# Mutating a nanobody against a phage gp6-like head-tail connector protein

Target, the phage gp6-like head-tail connector protein: MTMIDFETLIPKLRTRIDDLDTADFEYNDGELTDHLQNSLDKYNMQLPLDKPSDGQLIIVETMIAIVTALKMWADGESYSYKNDAVQMTRGLMSKHYLDTLKQLRIERNDILEGNGGVY

Starting nanobody, numbered sequentially like the target: QVQLQESGGGLVQAGGSLRLSCAASGRTSSIVAIGWFRQAPGKEREFVATVNNSLRVKVYADFVKGRFTLSRDNAKNMVYLQMNSLKPEDTAVYYCGASVDEKASLFDTDYYYWGQGTQVTVSS

Co-folded model of the target and the binder:
Amino acid sequence: MTMIDFETLIPKLRTRIDDLDTADFEYNDGELTDHLQNSLDKYNMQLPLDKPSDGQLIIVETMIAIVTALKMWADGESYSYKNDAVQMTRGLMSKHYLDTLKQLRIERNDILEGNGGVY
Amino acid sequence: QVQLQESGGGLVQAGGSLRLSCAASGRTSSIVAIGWFRQAPGKEREFVATVNNSLRVKVYADFVKGRFTLSRDNAKNMVYLQMNSLKPEDTAVYYCGASVDEKASLFDTDYYYWGQGTQVTVSS
């Protein structure tokens, strides 16, 4: 019998984070737990989960949140940016994170439509 | 008011290693990000690596990934850049910059405080 809880989710999330290409993350298990809990709350889910597809969904949703923050940071997002020079010189890392987000959103849609990825 | 001081530069043969240090002093509790940039003669200043405590992340430019490593000693307000497998094209003045802005990014214009720089010269 497979129980999906933080002890099973955290190593899978760390594997997905390690696959990101240009960043080293300094999250401890408590911080990863907080991110996973935010995703659980979004879907009104409570641990333990019994469906592998629910575990997959929570991992992908958490990855989307993490990469969204990286993209916003790579973009240098600020409400005070009104200078044309800032508009001209966005880094190649922002494009990388945007492409990553597109793939994650496709993965999420596949899970939600019942096509299921690997848990 | 934040002051930054780089150290650890010098002359090294290709394949060698150096560790750069960025010491922060003054009102350091407001610092969110410390970034390393470099400038070779006749070139624009380019991003090398940064650590952002708000995001809990270190980010490296593609050209240094796997060769350079950031570390931070928050108790001493120090950031270190360990540079391994150095190449002649790494020759530049290396600067550390600091920002209090959570949105500070890979652009040097997001960093408000700067050190004077430390010269790194890699001979072939």
């Amino acid at each position: 019998m497979t129980m999906i809880d933080f002890e099973t989710l955290i190593p899978k999330l760390r594997t997905r984070i390690d696959d990101l290409d240009t960043a080293d993350f300094e999250y401890n298990d408590g911080e990863l737990t907080d991110h996973l809990q935010n995703s659980l709350d979004k879907y009104n889910m409570q641990l333990p989960l019994d469906k592998p597809s629910d575990g997959q969904l929570i991992i992908v949703e958490t990855m989307i949140a993490i990469v969204t923050a990286l993209k916003m940071w790579a973009d240098g997002e600020s409400y005070s940016y009104k200078n044309d020079a800032v508009q001209m010189t966005r880094g190649l890392m922002s494009k990388h994170y945007l492409d990553t987000l597109k793939q994650l959103r496709i993965e999420r849609n596949d899970i939600l439509e019942g096509n299921g990825g690997v848990y | 008011q934040v002051q930054l001081q780089e150290s650890g530069g010098g002359l090294v043969q290709a394949g060698g290693s150096l560790r750069l240090s960025c010491a922060a002093s003054g009102r350091t509790s407001s610092i969110v990000a410390i970034g390393w940039f470099r400038q070779a003669p006749g070139k624009e200043r380019e991003f090398v690596a940064t650590v952002n405590n708000s995001l809990r992340v270190k980010v490296y430019a593609d050209f240094v990934k796997g060769r350079f490593t950031l570390s931070r000693d928050n108790a001493k307000n120090m950031v270190y850049l360990q540079m391994n497998s150095l190449k002649p094209e790494d020759t530049a003045v290396y600067y550390c910059g600091a920002s209090v802005d959570e949105k500070a990014s890979l652009f040097d214009t997001d960093y408000y405080y700067w050190g004077q720089g430390t010269q790194v010269t890699v001979s072939s």

All structures here are predictions, and every binding outcome is computed from them, not measured.

## Valine 57 to alanine, phenylalanine 107 to tyrosine

In the starting nanobody, our first incumbent, Val57 of CDR2 rests on the target's Phe25 and Leu70, and Phe107 of CDR3 on its Arg90. The variant is predicted to bind far less strongly. It has no reliable pose, so we cannot tell whether the smaller side chain or the added hydroxyl is responsible.

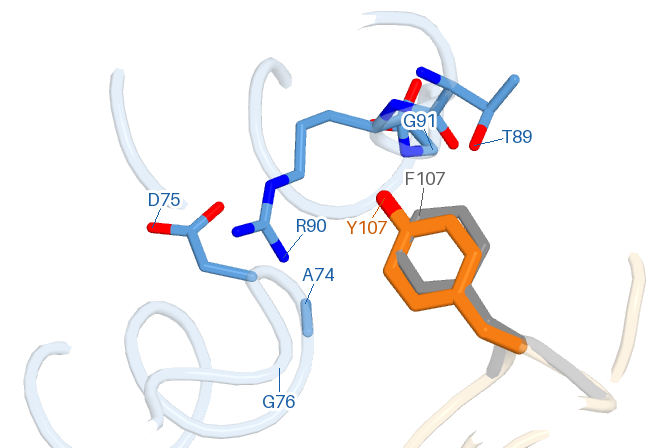
Phenylalanine 107 to tyrosine, overlaid on the earlier pose near target Ala74 and Arg90, with the old side chain gray, the new orange and target residues blue. Dashes in these pictures mark polar contacts in a single prediction; the text counts only contacts that most of the models share.

## Arginine 56 to lysine, serine 105 to threonine

Arg56 pairs its backbone with the target's Glu26, lies against Tyr27 and forms a salt bridge with Glu31. Ser105 touches target Trp73 and Ala74. These mutations are predicted to weaken binding sharply. Both are conservative, yet no dependable pose emerges to explain the loss.

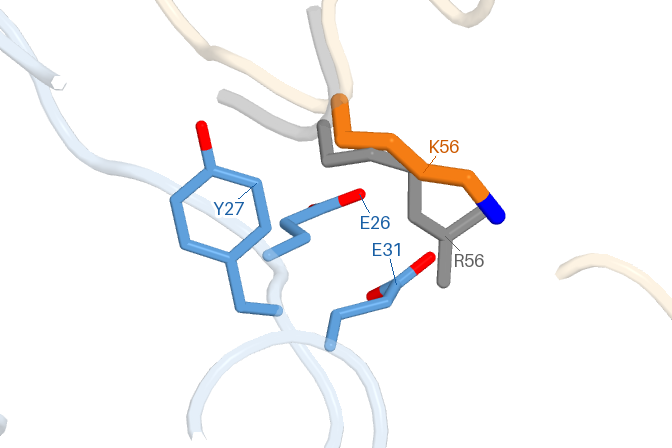
Arginine 56 to lysine beside target Glu26, Tyr27 and Glu31.

## Valine 57 to alanine, leucine 106 to proline, phenylalanine 107 to tyrosine

The first pair returns, joined by a change at Leu106, which covers the target's Trp73 and Met93. The modelled interface is plausibly much less stable. Proline restricts the backbone, but without a trustworthy pose its contribution is unknown.

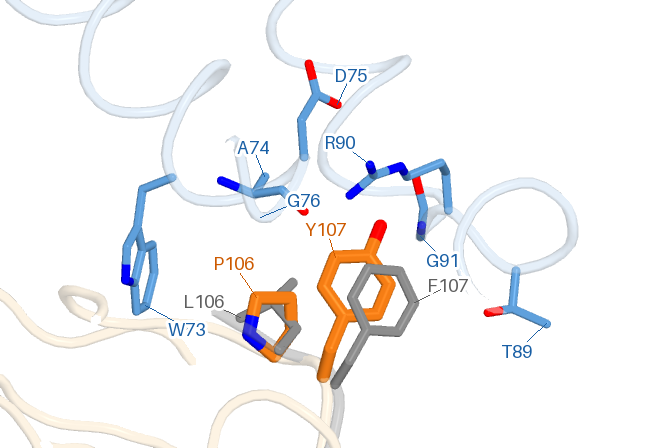
Leucine 106 to proline and phenylalanine 107 to tyrosine, overlaid on the earlier pose near target Trp73 and Arg90.

## Valine 51 to arginine, leucine 55 to isoleucine, serine 105 to tyrosine

Val51 grazes the target's Glu26. Leu55 makes a backbone hydrogen bond to target Tyr27 and, like Ser105, touches Trp73. Predicted binding falls far below the incumbent's. The pose is uncertain, though two much larger side chains could cause crowding.

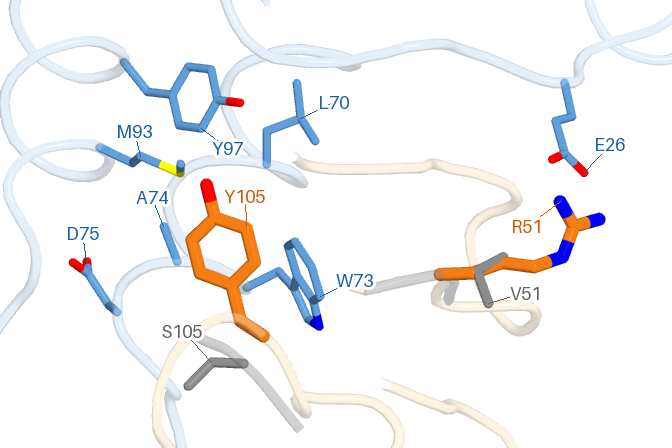
Valine 51 to arginine and serine 105 to tyrosine, overlaid on the earlier pose near target Glu26 and Trp73.

## Arginine 56 to lysine, aspartate 110 to asparagine, tyrosine 111 to arginine

Arg56 holds the target's Glu26, Tyr27 and Glu31, Asp110 brushes its Gly76, and Tyr111 has no lasting contact. The mutations are predicted to strengthen binding, making this variant the incumbent.

Lys56 preserves arginine's contacts, while neither Asn110 nor Arg111 steadily touches the target. The pose shifts: Leu55 gains target Ala69, Val57 gains Ala23 and Lys58 packs against Asp24, though Ala104 loses its hydrogen bond to Trp73. A more positive CDR3 may suit this acidic target, but no mutation is tested alone.

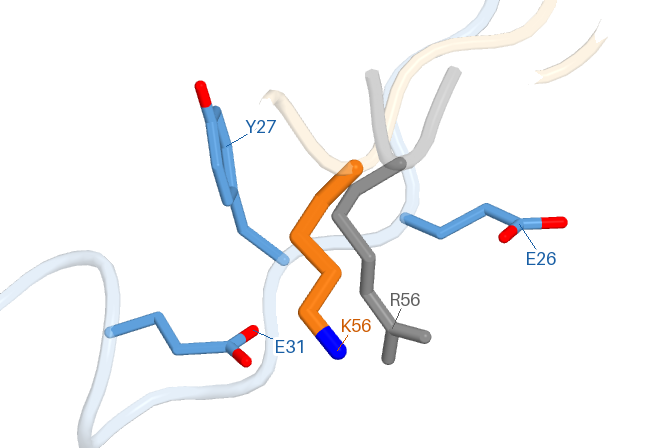
Arginine 56 to lysine among target Glu26, Tyr27 and Glu31.

## Lysine 56 to glutamate, aspartate 108 to asparagine, threonine 109 to asparagine

Lys56 forms the salt bridge to the target's Glu31, while Asp108 and Thr109 skim its Ser80 and Tyr81, respectively. The modelled interface is plausibly far less stable, with no convincing pose. Repulsion between the new glutamate and target Glu26 and Glu31 is a reasonable suspect.

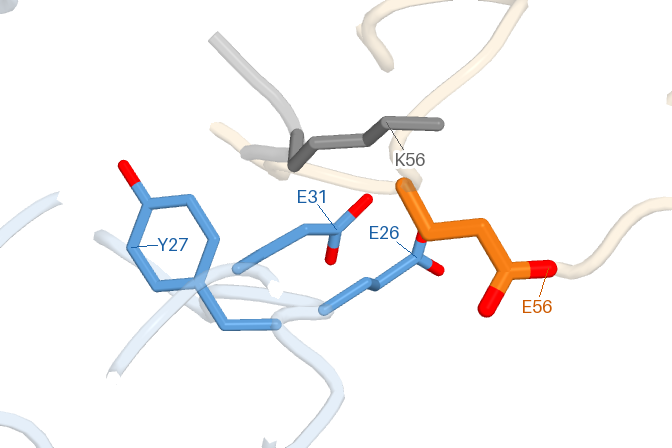
Lysine 56 to glutamate, overlaid on the earlier pose beside target Glu26 and Glu31.

## Valine 57 to alanine, phenylalanine 107 to tyrosine, after the pose shift

Val57 now touches the target's Ala23, Phe25 and Trp73, and Phe107 its Val86, Thr89, Arg90 and Met93. The variant is predicted to bind much more weakly than the incumbent.

Ala57 retains only Phe25. Tyr107 exchanges Met93 for Ala74, and nanobody Leu106 also loses Met93. Thinner hydrophobic packing may be the cost in this setting.

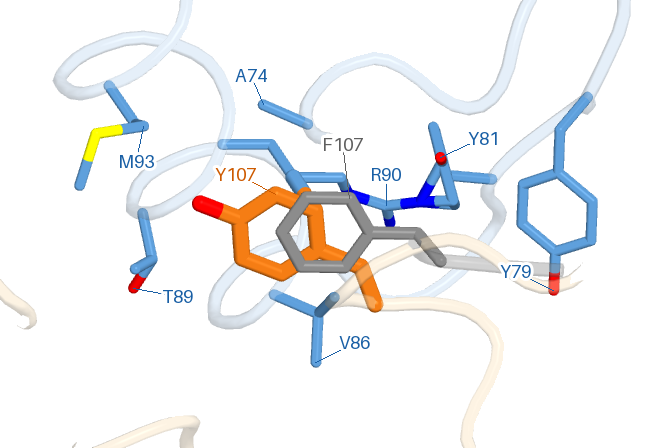
Phenylalanine 107 to tyrosine among target Ala74, Val86, Arg90 and Met93.

## Valine 51 to isoleucine, phenylalanine 107 to serine, arginine 111 to lysine

Val51 lightly touches the target's Glu26 and Trp73, Phe107 lies on its Val86-to-Met93 patch, and Arg111 has no steady partner. Our screen predicts a large loss of binding and gives no reliable pose. Serine probably cannot fill the space an aromatic ring occupies.

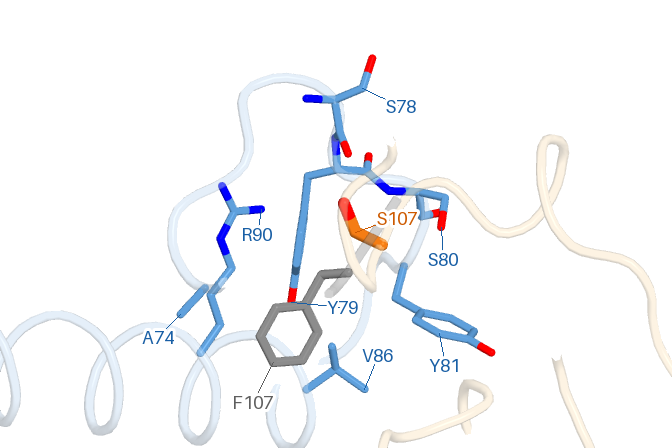
Phenylalanine 107 to serine, overlaid on the earlier pose near target Val86 and Arg90.

## Lysine 56 to arginine, phenylalanine 107 to tyrosine

Lys56 sits against the target's Glu26, Tyr27 and Glu31, and Phe107 against the patch containing Met93. The computed interface is plausibly much less stable.

Arg56 keeps lysine's contacts and adds a hydrogen bond to the Glu26 backbone. Tyr107 again trades Met93 for Ala74. That trade might matter here, but the contacts hardly explain so large a drop.

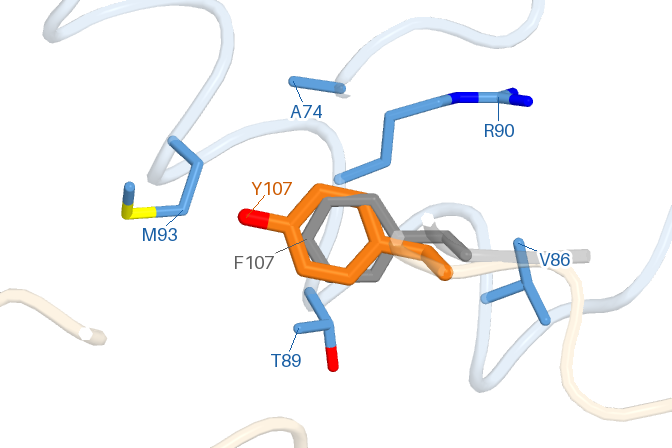
Phenylalanine 107 to tyrosine near target Ala74 and Met93, with the old binder overlaid on the new pose.

## Asparagine 52 to tyrosine, leucine 106 to valine, threonine 109 to tyrosine

Asn52 and Leu106 both touch the target's Trp73. Leu106 also bonds to its backbone and reaches Met93, while Thr109 grazes target Tyr81. Predicted binding is far weaker, and the pose is unresolved. Changing two of Trp73's neighbours together may spoil the fit.

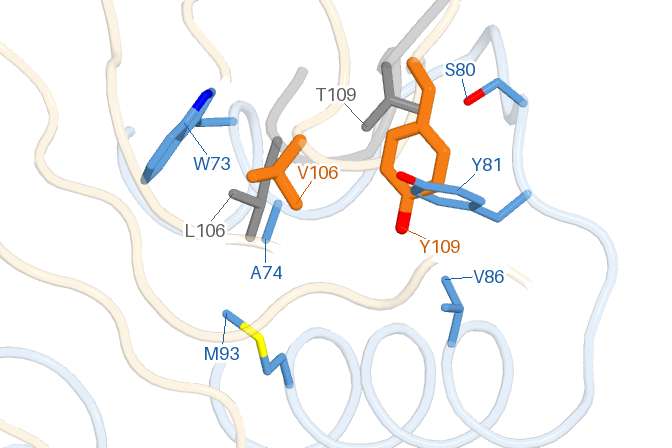
Leucine 106 to valine and threonine 109 to tyrosine, overlaid on the earlier pose near target Trp73 and Tyr81.

## Alanine 33 to leucine, valine 57 to isoleucine, alanine 104 to proline

Ala33 in CDR1 and Ala104 in CDR3 just reach the target's Trp73, and Val57 meets it along with Ala23 and Phe25. These mutations are predicted to weaken binding greatly. No firm pose results, but all three add bulk around Trp73, where room may be limited.

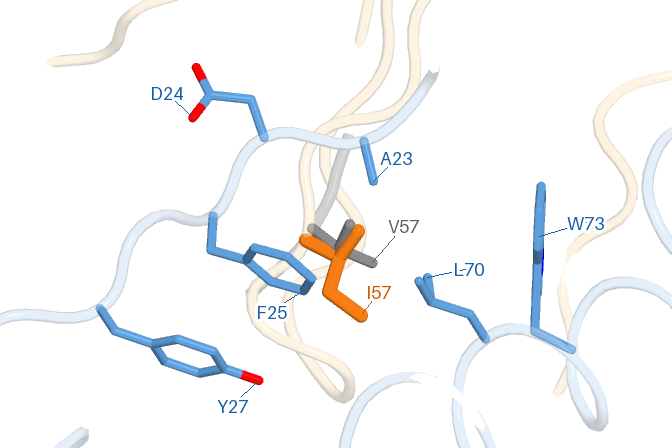
Valine 57 to isoleucine near target Ala23, Phe25 and Trp73.

## Leucine 55 to methionine, phenylalanine 107 to isoleucine, aspartate 108 to leucine

Leu55 bonds to the target's Tyr27 and rests on Ala69 and Trp73. Phe107 covers the patch around target Arg90, and Asp108 brushes Ser80. The modelled interface is plausibly far less stable, with no credible pose. As with serine, losing the ring at 107 is one possible cause.

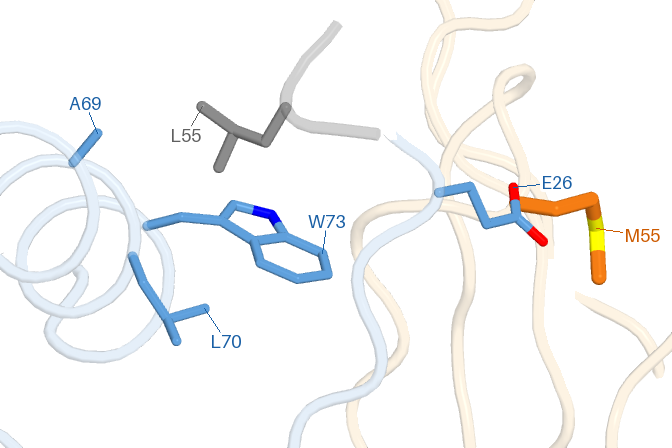
Leucine 55 to methionine, overlaid on the earlier pose near target Ala69 and Trp73.

## Serine 105 to threonine, phenylalanine 107 to tyrosine, threonine 109 to valine

Ser105 touches the target's Gly76, Phe107 its Val86-to-Met93 patch, and Thr109, faintly, its Tyr81. The variant is predicted to bind more strongly and becomes the incumbent.

Thr105 meets target Trp73 and Asp75. Tyr107 lies on Met88 and Arg90 and hydrogen-bonds to the Gly91 backbone, while Val109 packs against Val86 and Met88. Nanobody framework residues join in, Phe37 on Met88 and Glu44 on Gln87 and Met88, though Leu106 loses Met93. Replacing threonine's hydroxyl with a methyl at 109 may favor this nonpolar cluster, but the three mutations share the credit.

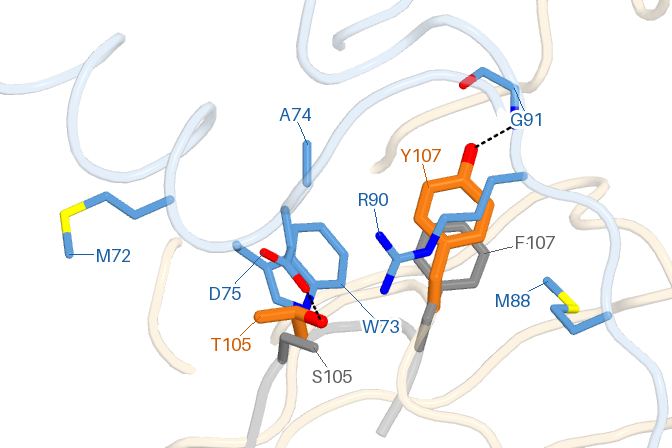
Serine 105 to threonine and phenylalanine 107 to tyrosine near target Trp73, Met88, Arg90 and Gly91.

## Asparagine 53 to leucine, leucine 106 to proline

Asn53 has no steady contact, whereas Leu106 packs against the target's Trp73 and bonds to its backbone. Our screen predicts much weaker binding.

Leu53 finds no partner. Pro106 still touches Trp73 but, lacking an amide hydrogen, cannot donate a backbone hydrogen bond. The framework releases target Gln87 and Met88, a loss that new contacts, including Arg111's salt bridge to target Glu77, apparently do not offset.

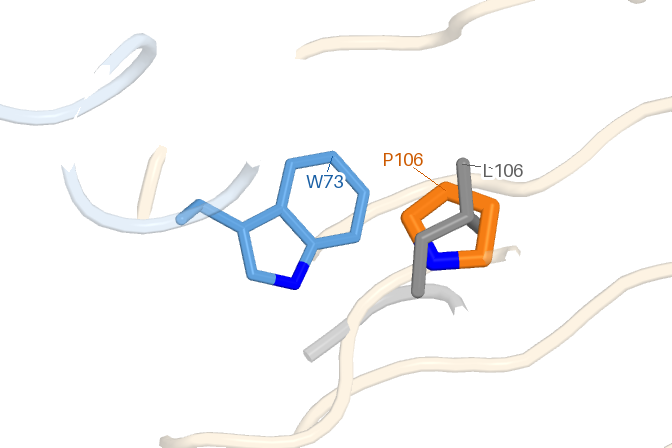
Leucine 106 to proline beside target Trp73, with the old binder overlaid on the new pose.

## Serine 54 to arginine, leucine 106 to proline

Ser54 has no regular partner, and Leu106 holds the target's Trp73. The computed interface is plausibly much less stable.

Arg54 stays unengaged, and the backbone bond at 106 disappears. The pose shifts, bringing Val57 onto target Leu70 and Lys56 into a hydrogen bond with target His35. The framework again loses Gln87 and Met88, perhaps without adequate replacement.

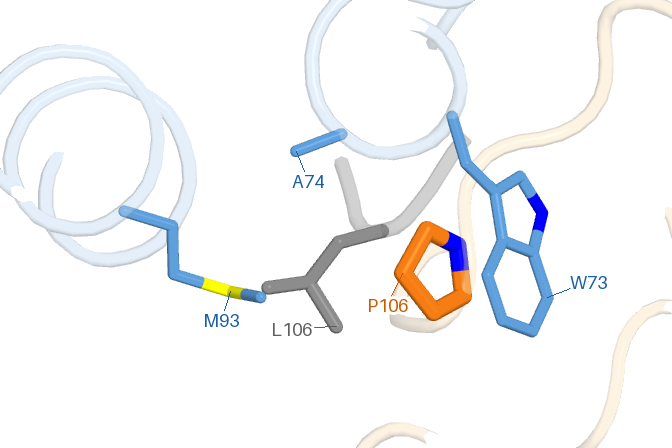
Leucine 106 to proline near target Trp73, Ala74 and Met93.

## Aspartate 101 to asparagine, leucine 106 to proline, valine 109 to threonine

Asp101 has no stable contact, Leu106 holds the target's Trp73, and Val109 touches its Val86 and Met88. The variant is predicted to bind far less strongly.

Pro106 keeps only its packing, and neither Asn101 nor Thr109 engages the target. Although Val57 gains target Leu70 and Tyr107 gains Thr89, the cluster around Met88 comes apart, which may explain the drop.

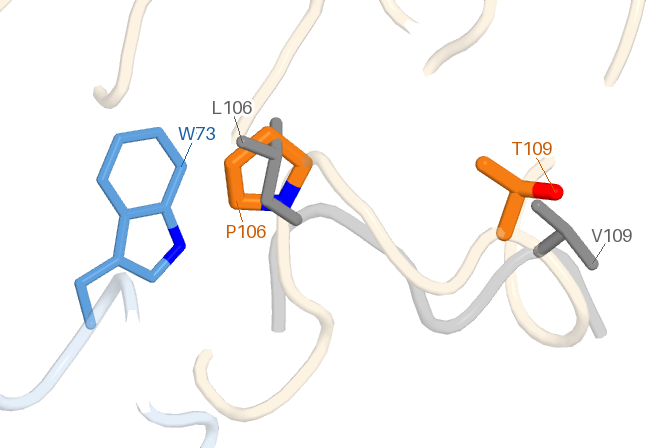
Leucine 106 to proline and valine 109 to threonine with target Trp73, the old binder overlaid on the new pose.

## Valine 57 to alanine, leucine 106 to proline

Val57 touches the target's Ala23, Phe25 and Trp73, and Leu106 retains its packing and backbone bond with Trp73. The pair is predicted to strengthen binding, and both mutations are kept.

Ala57 touches only Phe25, and Pro106 packs against Trp73. The framework again releases Gln87 and Met88, but the pose shifts so that Glu44 meets target Asn83, Phe47 meets Thr89 and Leu55 meets Leu70. A smaller residue at 57 may let the proline-bearing loop settle differently. Both mutations appeared in earlier losing variants, even together, so their value seems to depend on the surrounding sequence.

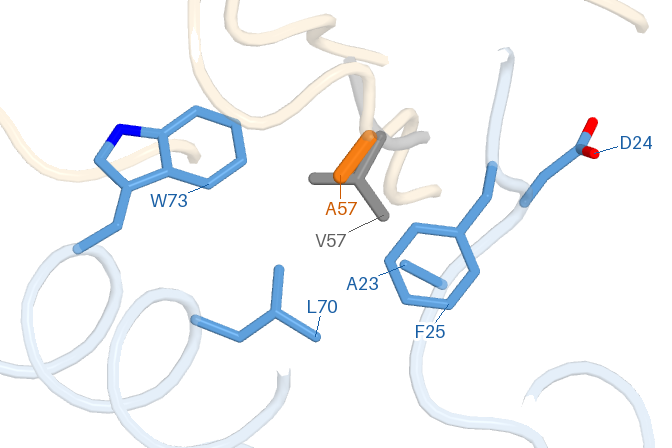
Valine 57 to alanine near target Ala23, Phe25, Leu70 and Trp73.

## The resulting nanobody

This last variant is the best overall, with a confidently modelled interface and predicted binding far stronger than at the start. It carries Lys56, Ala57, Thr105, Pro106, Tyr107, Val109, Asn110 and Arg111.

Final sequence: QVQLQESGGGLVQAGGSLRLSCAASGRTSSIVAIGWFRQAPGKEREFVATVNNSLKAKVYADFVKGRFTLSRDNAKNMVYLQMNSLKPEDTAVYYCGASVDEKATPYDVNRYYWGQGTQVTVSS

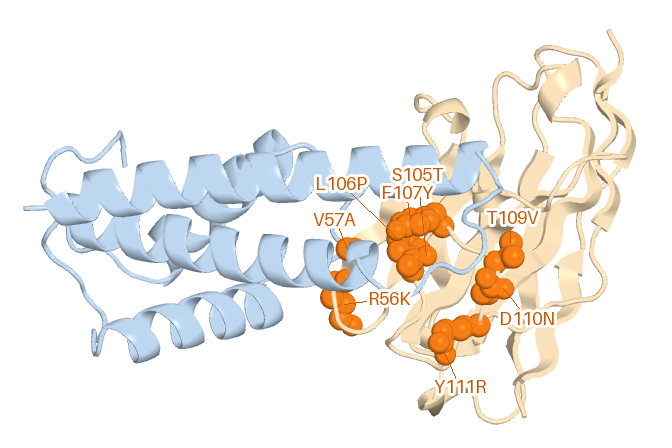
The final complex, with the target pale blue, the nanobody pale orange and the mutated side chains as orange spheres.

## What this target wants from a binder

The predictions favor close packing around the target's Trp73, supplied by nanobody Thr50, Asn52, Leu55, Val59 and Pro106. They also favor CDR2 backbone pairing with target Asp24 and Glu26, supported by positive side chains: Lys56 for Glu31, Lys58 for Asp24 and framework Arg72 for Glu26.

In CDR3, they favor an aromatic residue at 107, where tyrosine finally packs against target Ala74, Val86, Thr89, Arg90 and Met93 and hydrogen-bonds to Ala74 and Arg90. Basic Lys103 and Arg111 pair with target Glu77, while polar Asp108 hydrogen-bonds along target Ser78 to Ser80.

The predictions argue against an acid at 56, a nonaromatic residue at 107 and extra bulk around Trp73, although each was tried only alongside other mutations. Ala57, Pro106 and Tyr107 are favored with the rest of the final sequence and should not be assumed to help alone.